Designing a minibinder against a putative signal transducing protein from Gillisia

A phenylalanine projecting from a helix marked the site on the target, a putative signal transducing protein from Gillisia. All structures were predicted, and changes in binding were judged by a computed score rather than by experiment.

Target sequence: MNFITVFSTPNSFQIAIIRNLFDMEGIAYRIFDDVMNSAAGIAGLGNHGVRVQVSEDDYIKARYIIDKAEF

Starting binder, 83 residues: DSPRYAFIALESPKGRAVALLRRRDAARLRAEELRRLLLERAKEILREELGEDPEDAKPVEFGPVRSPKEAVRRAERAVEELQ

Computed backbone of the complex, before any changes:
Amino acid sequence: MNFITVFSTPNSFQIAIIRNLFDMEGIAYRIFDDVMNSAAGIAGLGNHGVRVQVSEDDYIKARYIIDKAEF
Amino acid sequence: DSPRYAFIALESPKGRAVALLRRRDAARLRAEELRRLLLERAKEILREELGEDPEDAKPVEFGPVRSPKEAVRRAERAVEELQ
């Protein structure tokens, strides 16, 4: 099972809403906060924020949900 | 056109979260029960983001909303008004 990025945002409220929406639909997801994990690392990436990943099988459904949220 | 969701926004020194619920999924709940359910959900989300219990978290906004976008906008505005 491969997880791929479906959305990325620096906005913590958007991340929280995505958690709620994916939970409602039973979509498994992973959340990666690249800024928190890269103290040594990636100068100039400070506002890429947090990545949300879903399985390849759920990608189309997850993308539709994000598009309907109208962020 | 009735709001289809209810939400709560939560603020703490270490982070913030919002929880959302479809109102039809909670149609039999009174407002105080709905608020408590949303608050517990928001604390759960914040705990997962922090990796620890959100001890000083407080609700800053609660109510009906039409959309996930509106919930984000209202949560952002409520936090800004604390300043």

That phenylalanine, target F13, was surrounded by R16 and V18 from the binder's second strand and V72, A75, E76 and V79 from its third helix. The strand continued along the target helix, hydrogen bonding through its backbone to target N20, while the binder's second helix formed salt bridges with target R19 and D23. Every mutation was made in the binder, beginning with this design as the current lead.

Round 1. V18A+L21I changed the second strand, where V18 lay against target F13, A16 and I17 and binder L21 grazed target M24. The variant ranked far lower and could not be placed reliably. Alanine probably left a hydrophobic gap, although L21I may have contributed.

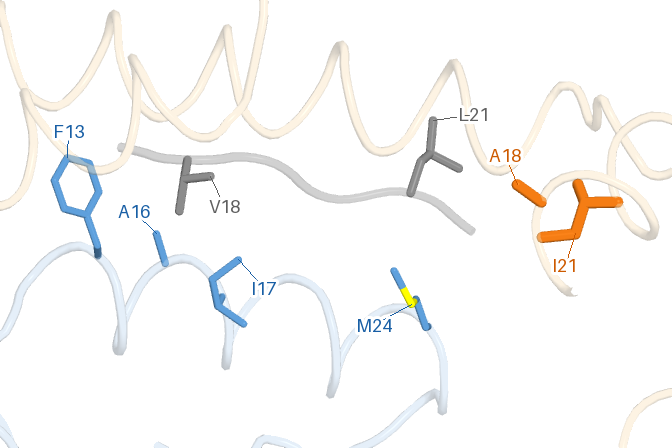
V18A+L21I near target F13, A16, I17 and M24, with old side chains gray, new ones orange and target residues blue. In every panel, a dashed line is a polar contact in that particular model; some don't hold up in repeat predictions, and the text doesn't count them.

Round 2. R22E+P68V replaced an arginine that touched target M24 and paired with E25, and a third-helix proline resting on target L21 and A69. By the score it was far inferior, and no dependable complex emerged. Glutamate would be expected to repel target E25, and removing proline could have disturbed the helix's packing.

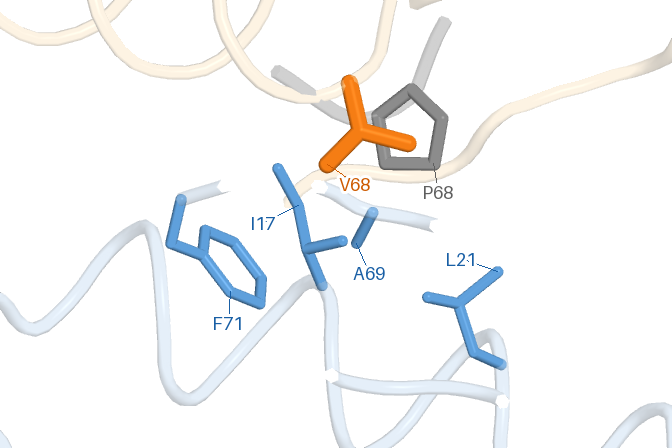
P68V beside target I17, L21, A69 and F71.

Round 3. D25E+P59V altered the first helix and third strand at positions without lasting target contact. The pair was predicted to boost binding and became the current lead. Neither new residue engaged the target, so direct contacts did not explain the gain. Elsewhere, binder Y5, L20 and E49 gained packing against target M24, L21 and R19, respectively, while binder I45 left target A16 and binder E48 lost its salt bridge.

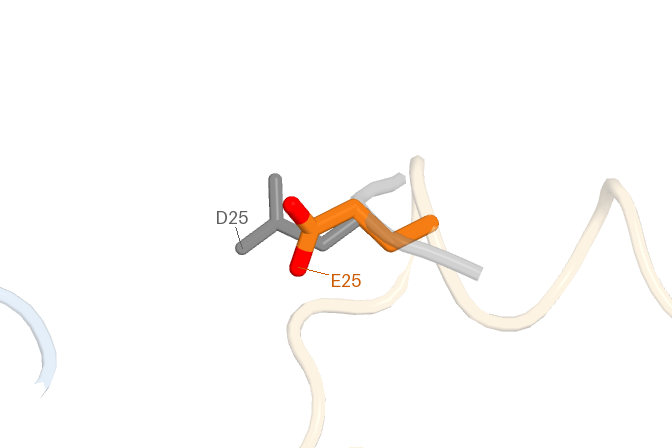
D25E, with no target residue near enough to draw.

Round 4. V18A+E49M+K58R changed the valine beside target F13, a second-helix glutamate paired with target R19, and a third-strand lysine outside the interface. It ranked far below the current lead, with no trustworthy placement. V18A, shared with round 1, was the likeliest cause, though it was not isolated.

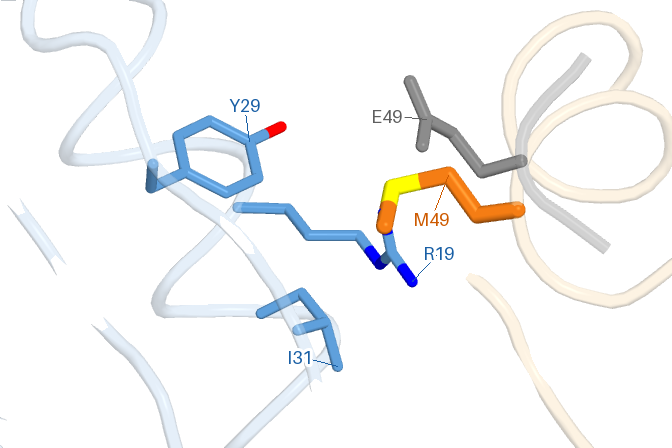
E49M near target R19, Y29 and I31.

Round 5. E49T+V60I replaced the same glutamate and a third-strand valine that brushed target F13. The result was inferior by the score. T49 hydrogen bonded to target R19, and I60 remained marginal. The shorter, neutral threonine may have covered the arginine less well, even though binder E48 regained its salt bridge.

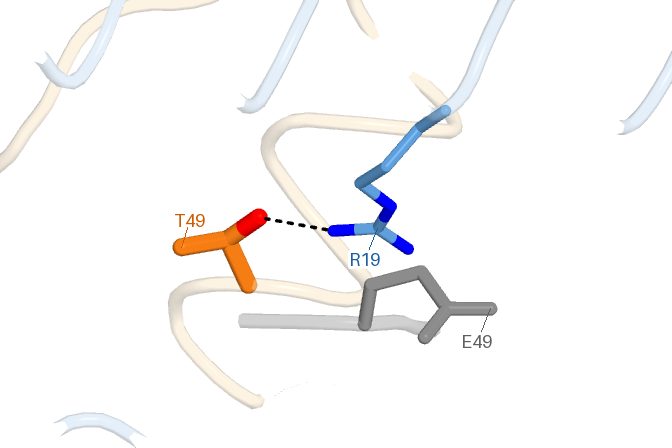
E49T beside target R19.

Round 6. In R16V+A17S+E48D, the original R16 hydrogen bonded to target S12 and leaned on F13, binder A17 skimmed target A16, and binder E48 had no persistent partner. Predicted binding diminished sharply. V16 still touched target F13 but made no hydrogen bond, and binder V18 lost contact with the ring, suggesting a loosened pocket.

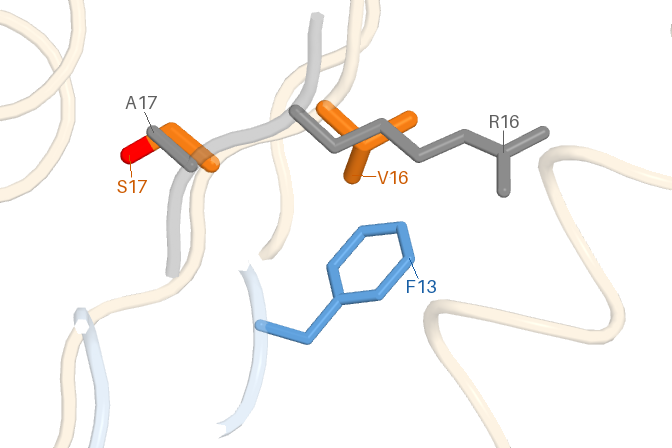
R16V and A17S beside target F13.

Round 7. A17S+L50F+D53P involved two residues lightly touching target A16 and R19, respectively, and a loop aspartate off the interface. This combination ranked lower. S17 stayed peripheral, and neither F50 nor P53 held a contact. Binder Y5 and L20 both lost their packing on target M24, a plausible cost that could not be assigned to one mutation.

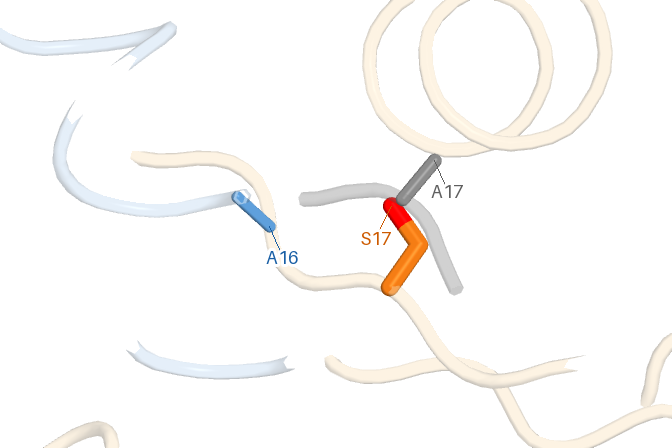
A17S beside target A16.

Round 8. A19G+L37R+D53P changed a second-strand alanine that just reached target N20, plus second-helix and loop residues without stable contacts. Superior by the score, it became the current lead. The new residues added no contacts, but binder Y5 now met target L21, and binder I45 met target A16 and R19. The binder may have settled more snugly against the helix.

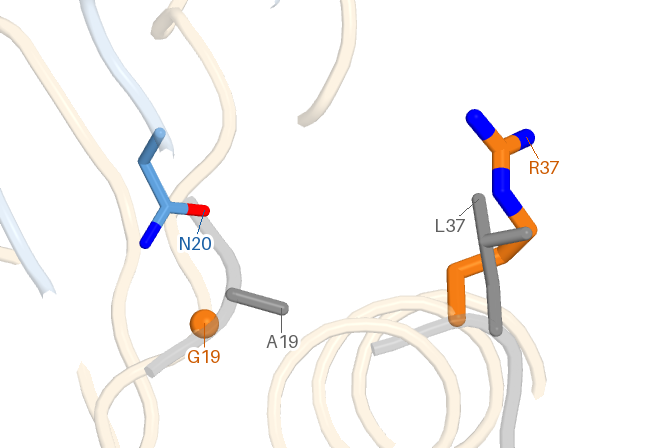
A19G and L37R, shown with target N20.

Round 9. R4V+R22F removed a first-strand arginine near the like-charged target K68 and the arginine engaging target M24 and E25. It ranked far lower. V4 made no lasting contact, F22 only grazed target N20, and the binder shifted, taking its R16 and V18 off target F13. Losing the salt bridge probably outweighed any relief from repulsion.

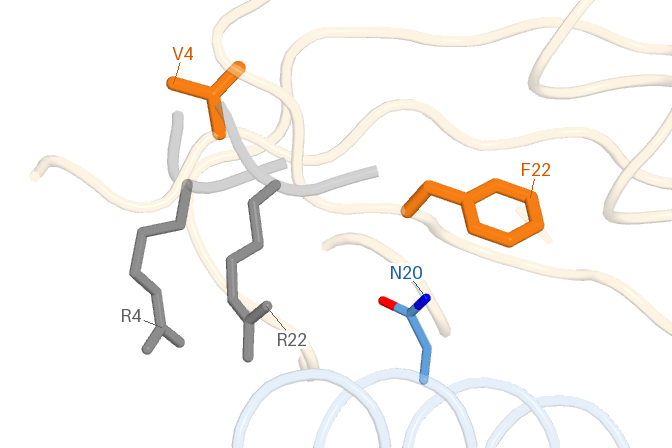
R4V+R22F, shown with target N20.

Round 10. R22P+E49D changed the salt-bridge partners of target E25 and R19. The pair was predicted to diminish binding. P22 kept contact with target M24 but could not pair with E25, while D49 retained its bridge and binder I45 slipped off target A16. The missing positive charge was again a reasonable suspect.

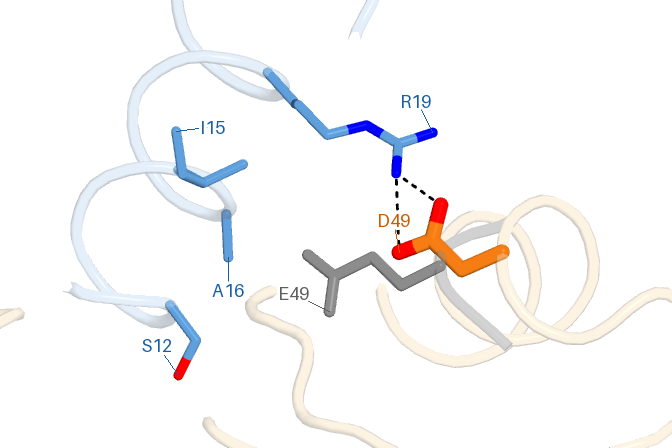
E49D near target S12, I15, A16 and R19.

Round 11. A17S+E49M replaced the alanine at the edge of target F13 and A16 and the glutamate paired with target R19. It ranked higher and was carried forward as the current lead. S17 remained marginal, whereas M49 lay against target A16 and R19. Methionine plausibly suited the alanine and the arginine's nonpolar stem, while binder E48 supplied the countercharge. Both mutations had appeared in lower-ranked variants, where their companions may have masked a benefit.

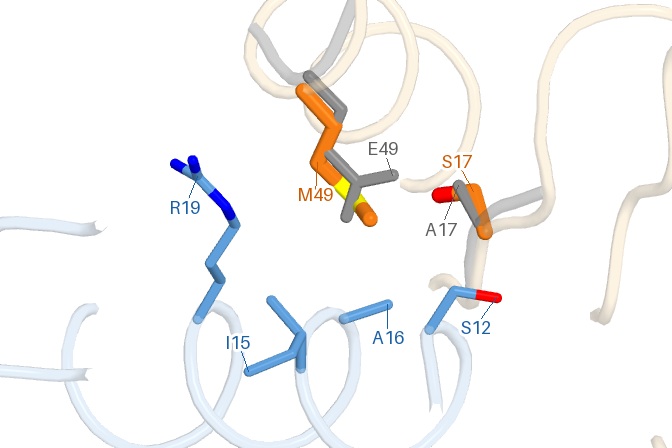
A17S+E49M near target S12, I15, A16 and R19.

Round 12. S17G+L21T+I45V altered two strand residues at the interface's fringe and a second-helix isoleucine covering target A16, R19 and N20. The variant was far inferior by the score, and its position was uncertain. Valine may have been too short, and glycine may have made the strand too flexible.

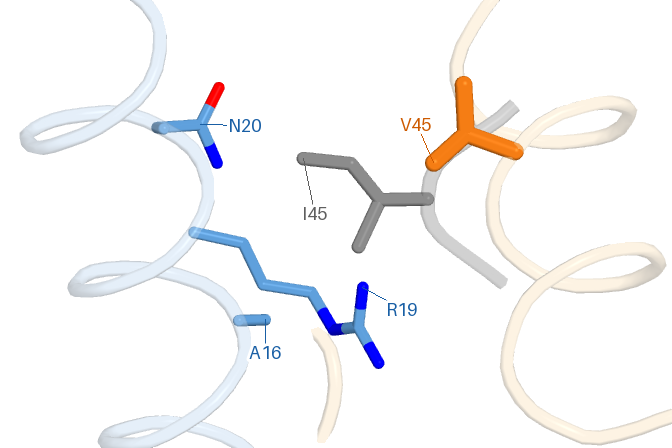
I45V near target A16, R19 and N20.

Round 13. S17G+V18I+G19E changed the valine on target F13, A16 and I17 along with its lightly contacting neighbours. Predicted binding fell steeply, leaving no reliable complex to inspect. Crowding by isoleucine or glutamate was one possible cause, and a loosened strand another.

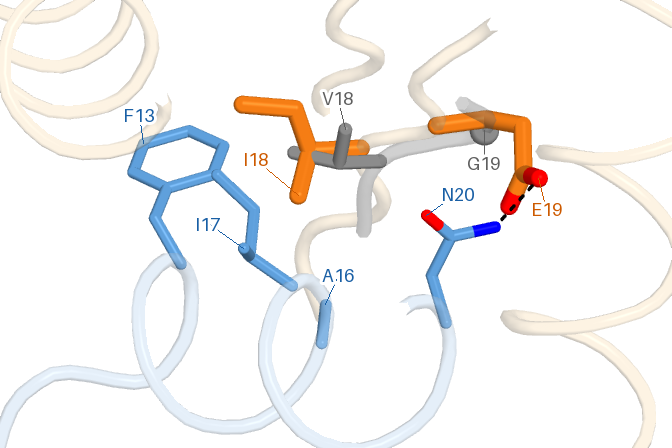
V18I and G19E near target F13, A16, I17 and N20.

Round 14. R22Y+I45N+M49Q replaced the partner of target E25 and both hydrophobic residues covering target A16 and R19. It ranked far lower, without a convincing bound arrangement. Removing a charge pair while making a nonpolar patch polar probably harmed both regions.

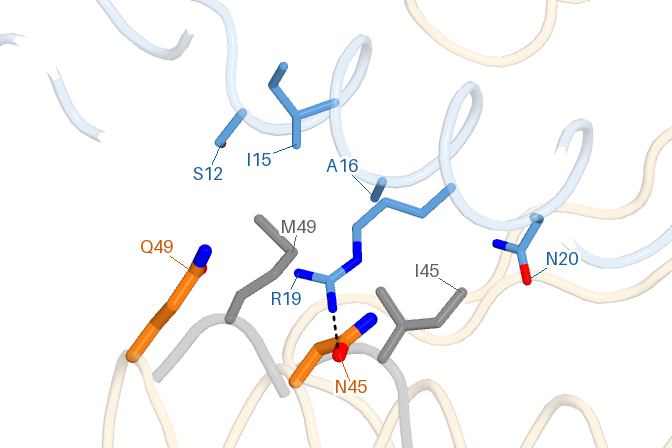
I45N and M49Q near target S12, I15, A16, R19 and N20.

Round 15. V18T+I45V+E48S changed two residues bordering target A16 and the glutamate bridging to target R19. By the score this was far inferior, and the binder had no assured placement. Threonine resembles valine in shape but may have buried a hydroxyl unfavorably, compounding losses of bulk and charge at the other positions.

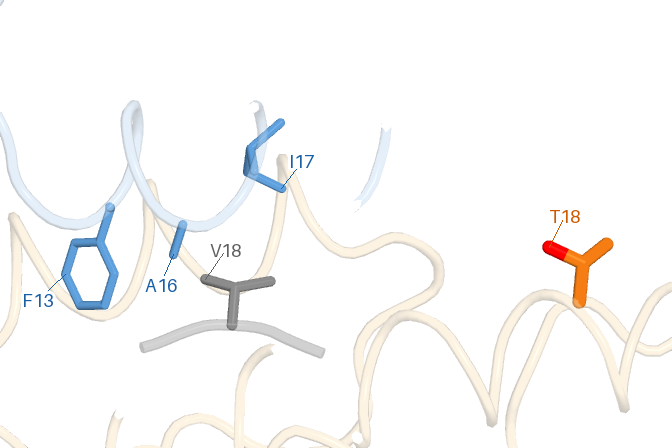
V18T near target F13, A16 and I17.

Round 16. V18A+R28K combined the valine beside target F13 with a first-helix arginine that had no regular target contact. It was predicted to diminish binding greatly, and the complex was again uncertain. Because R28K was conservative, this was the strongest hint that alanine could not fill the valine's place.

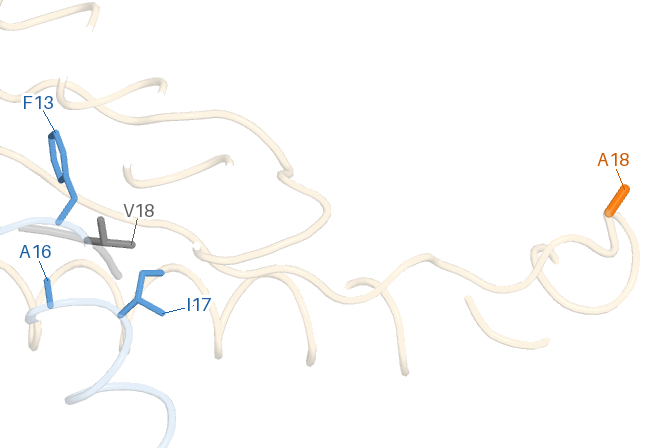
V18A near target F13, A16 and I17.

The best design came from round 11 and ranked far higher than the start, carrying A17S+A19G+D25E+L37R+E49M+D53P+P59V.

Final sequence: DSPRYAFIALESPKGRSVGLLRRREAARLRAEELRRRLLERAKEILREMLGEPPEDAKVVEFGPVRSPKEAVRRAERAVEELQ

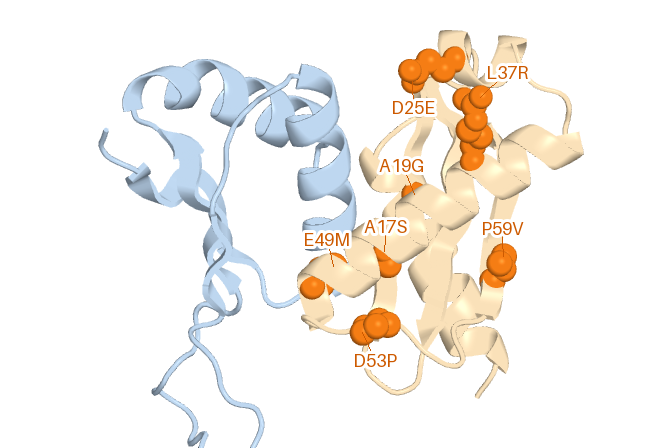
The final complex, with the target pale blue, the binder pale orange and side chains differing from the start as orange spheres.

The predictions favored a binder that covered the target helix with nonpolar side chains and paired the charges along its edges. On the binder's second strand, that meant valine at 18 against target F13, A16 and I17, leucine at 20 against target I17, L21 and M24, and backbone hydrogen bonds from both to target N20. Arginine suited binder position 16 beside target F13 and position 22 opposite target E25. Binder V72, A75, E76 and V79 completed the pocket around the phenylalanine, though they were never varied.

On the binder's second helix, the favored arrangement put hydrophobic I45 and M49 over target A16 and R19, with binder E48 and R41 pairing with target R19 and D23, respectively. Mutations outside the interface also accompanied gains, perhaps by adjusting the fit. The predictions argued against resizing binder V18 or making it polar, removing the charge of R22, and shortening I45 or making it polar. Since mutations always came in groups, each of these preferences remained an inference.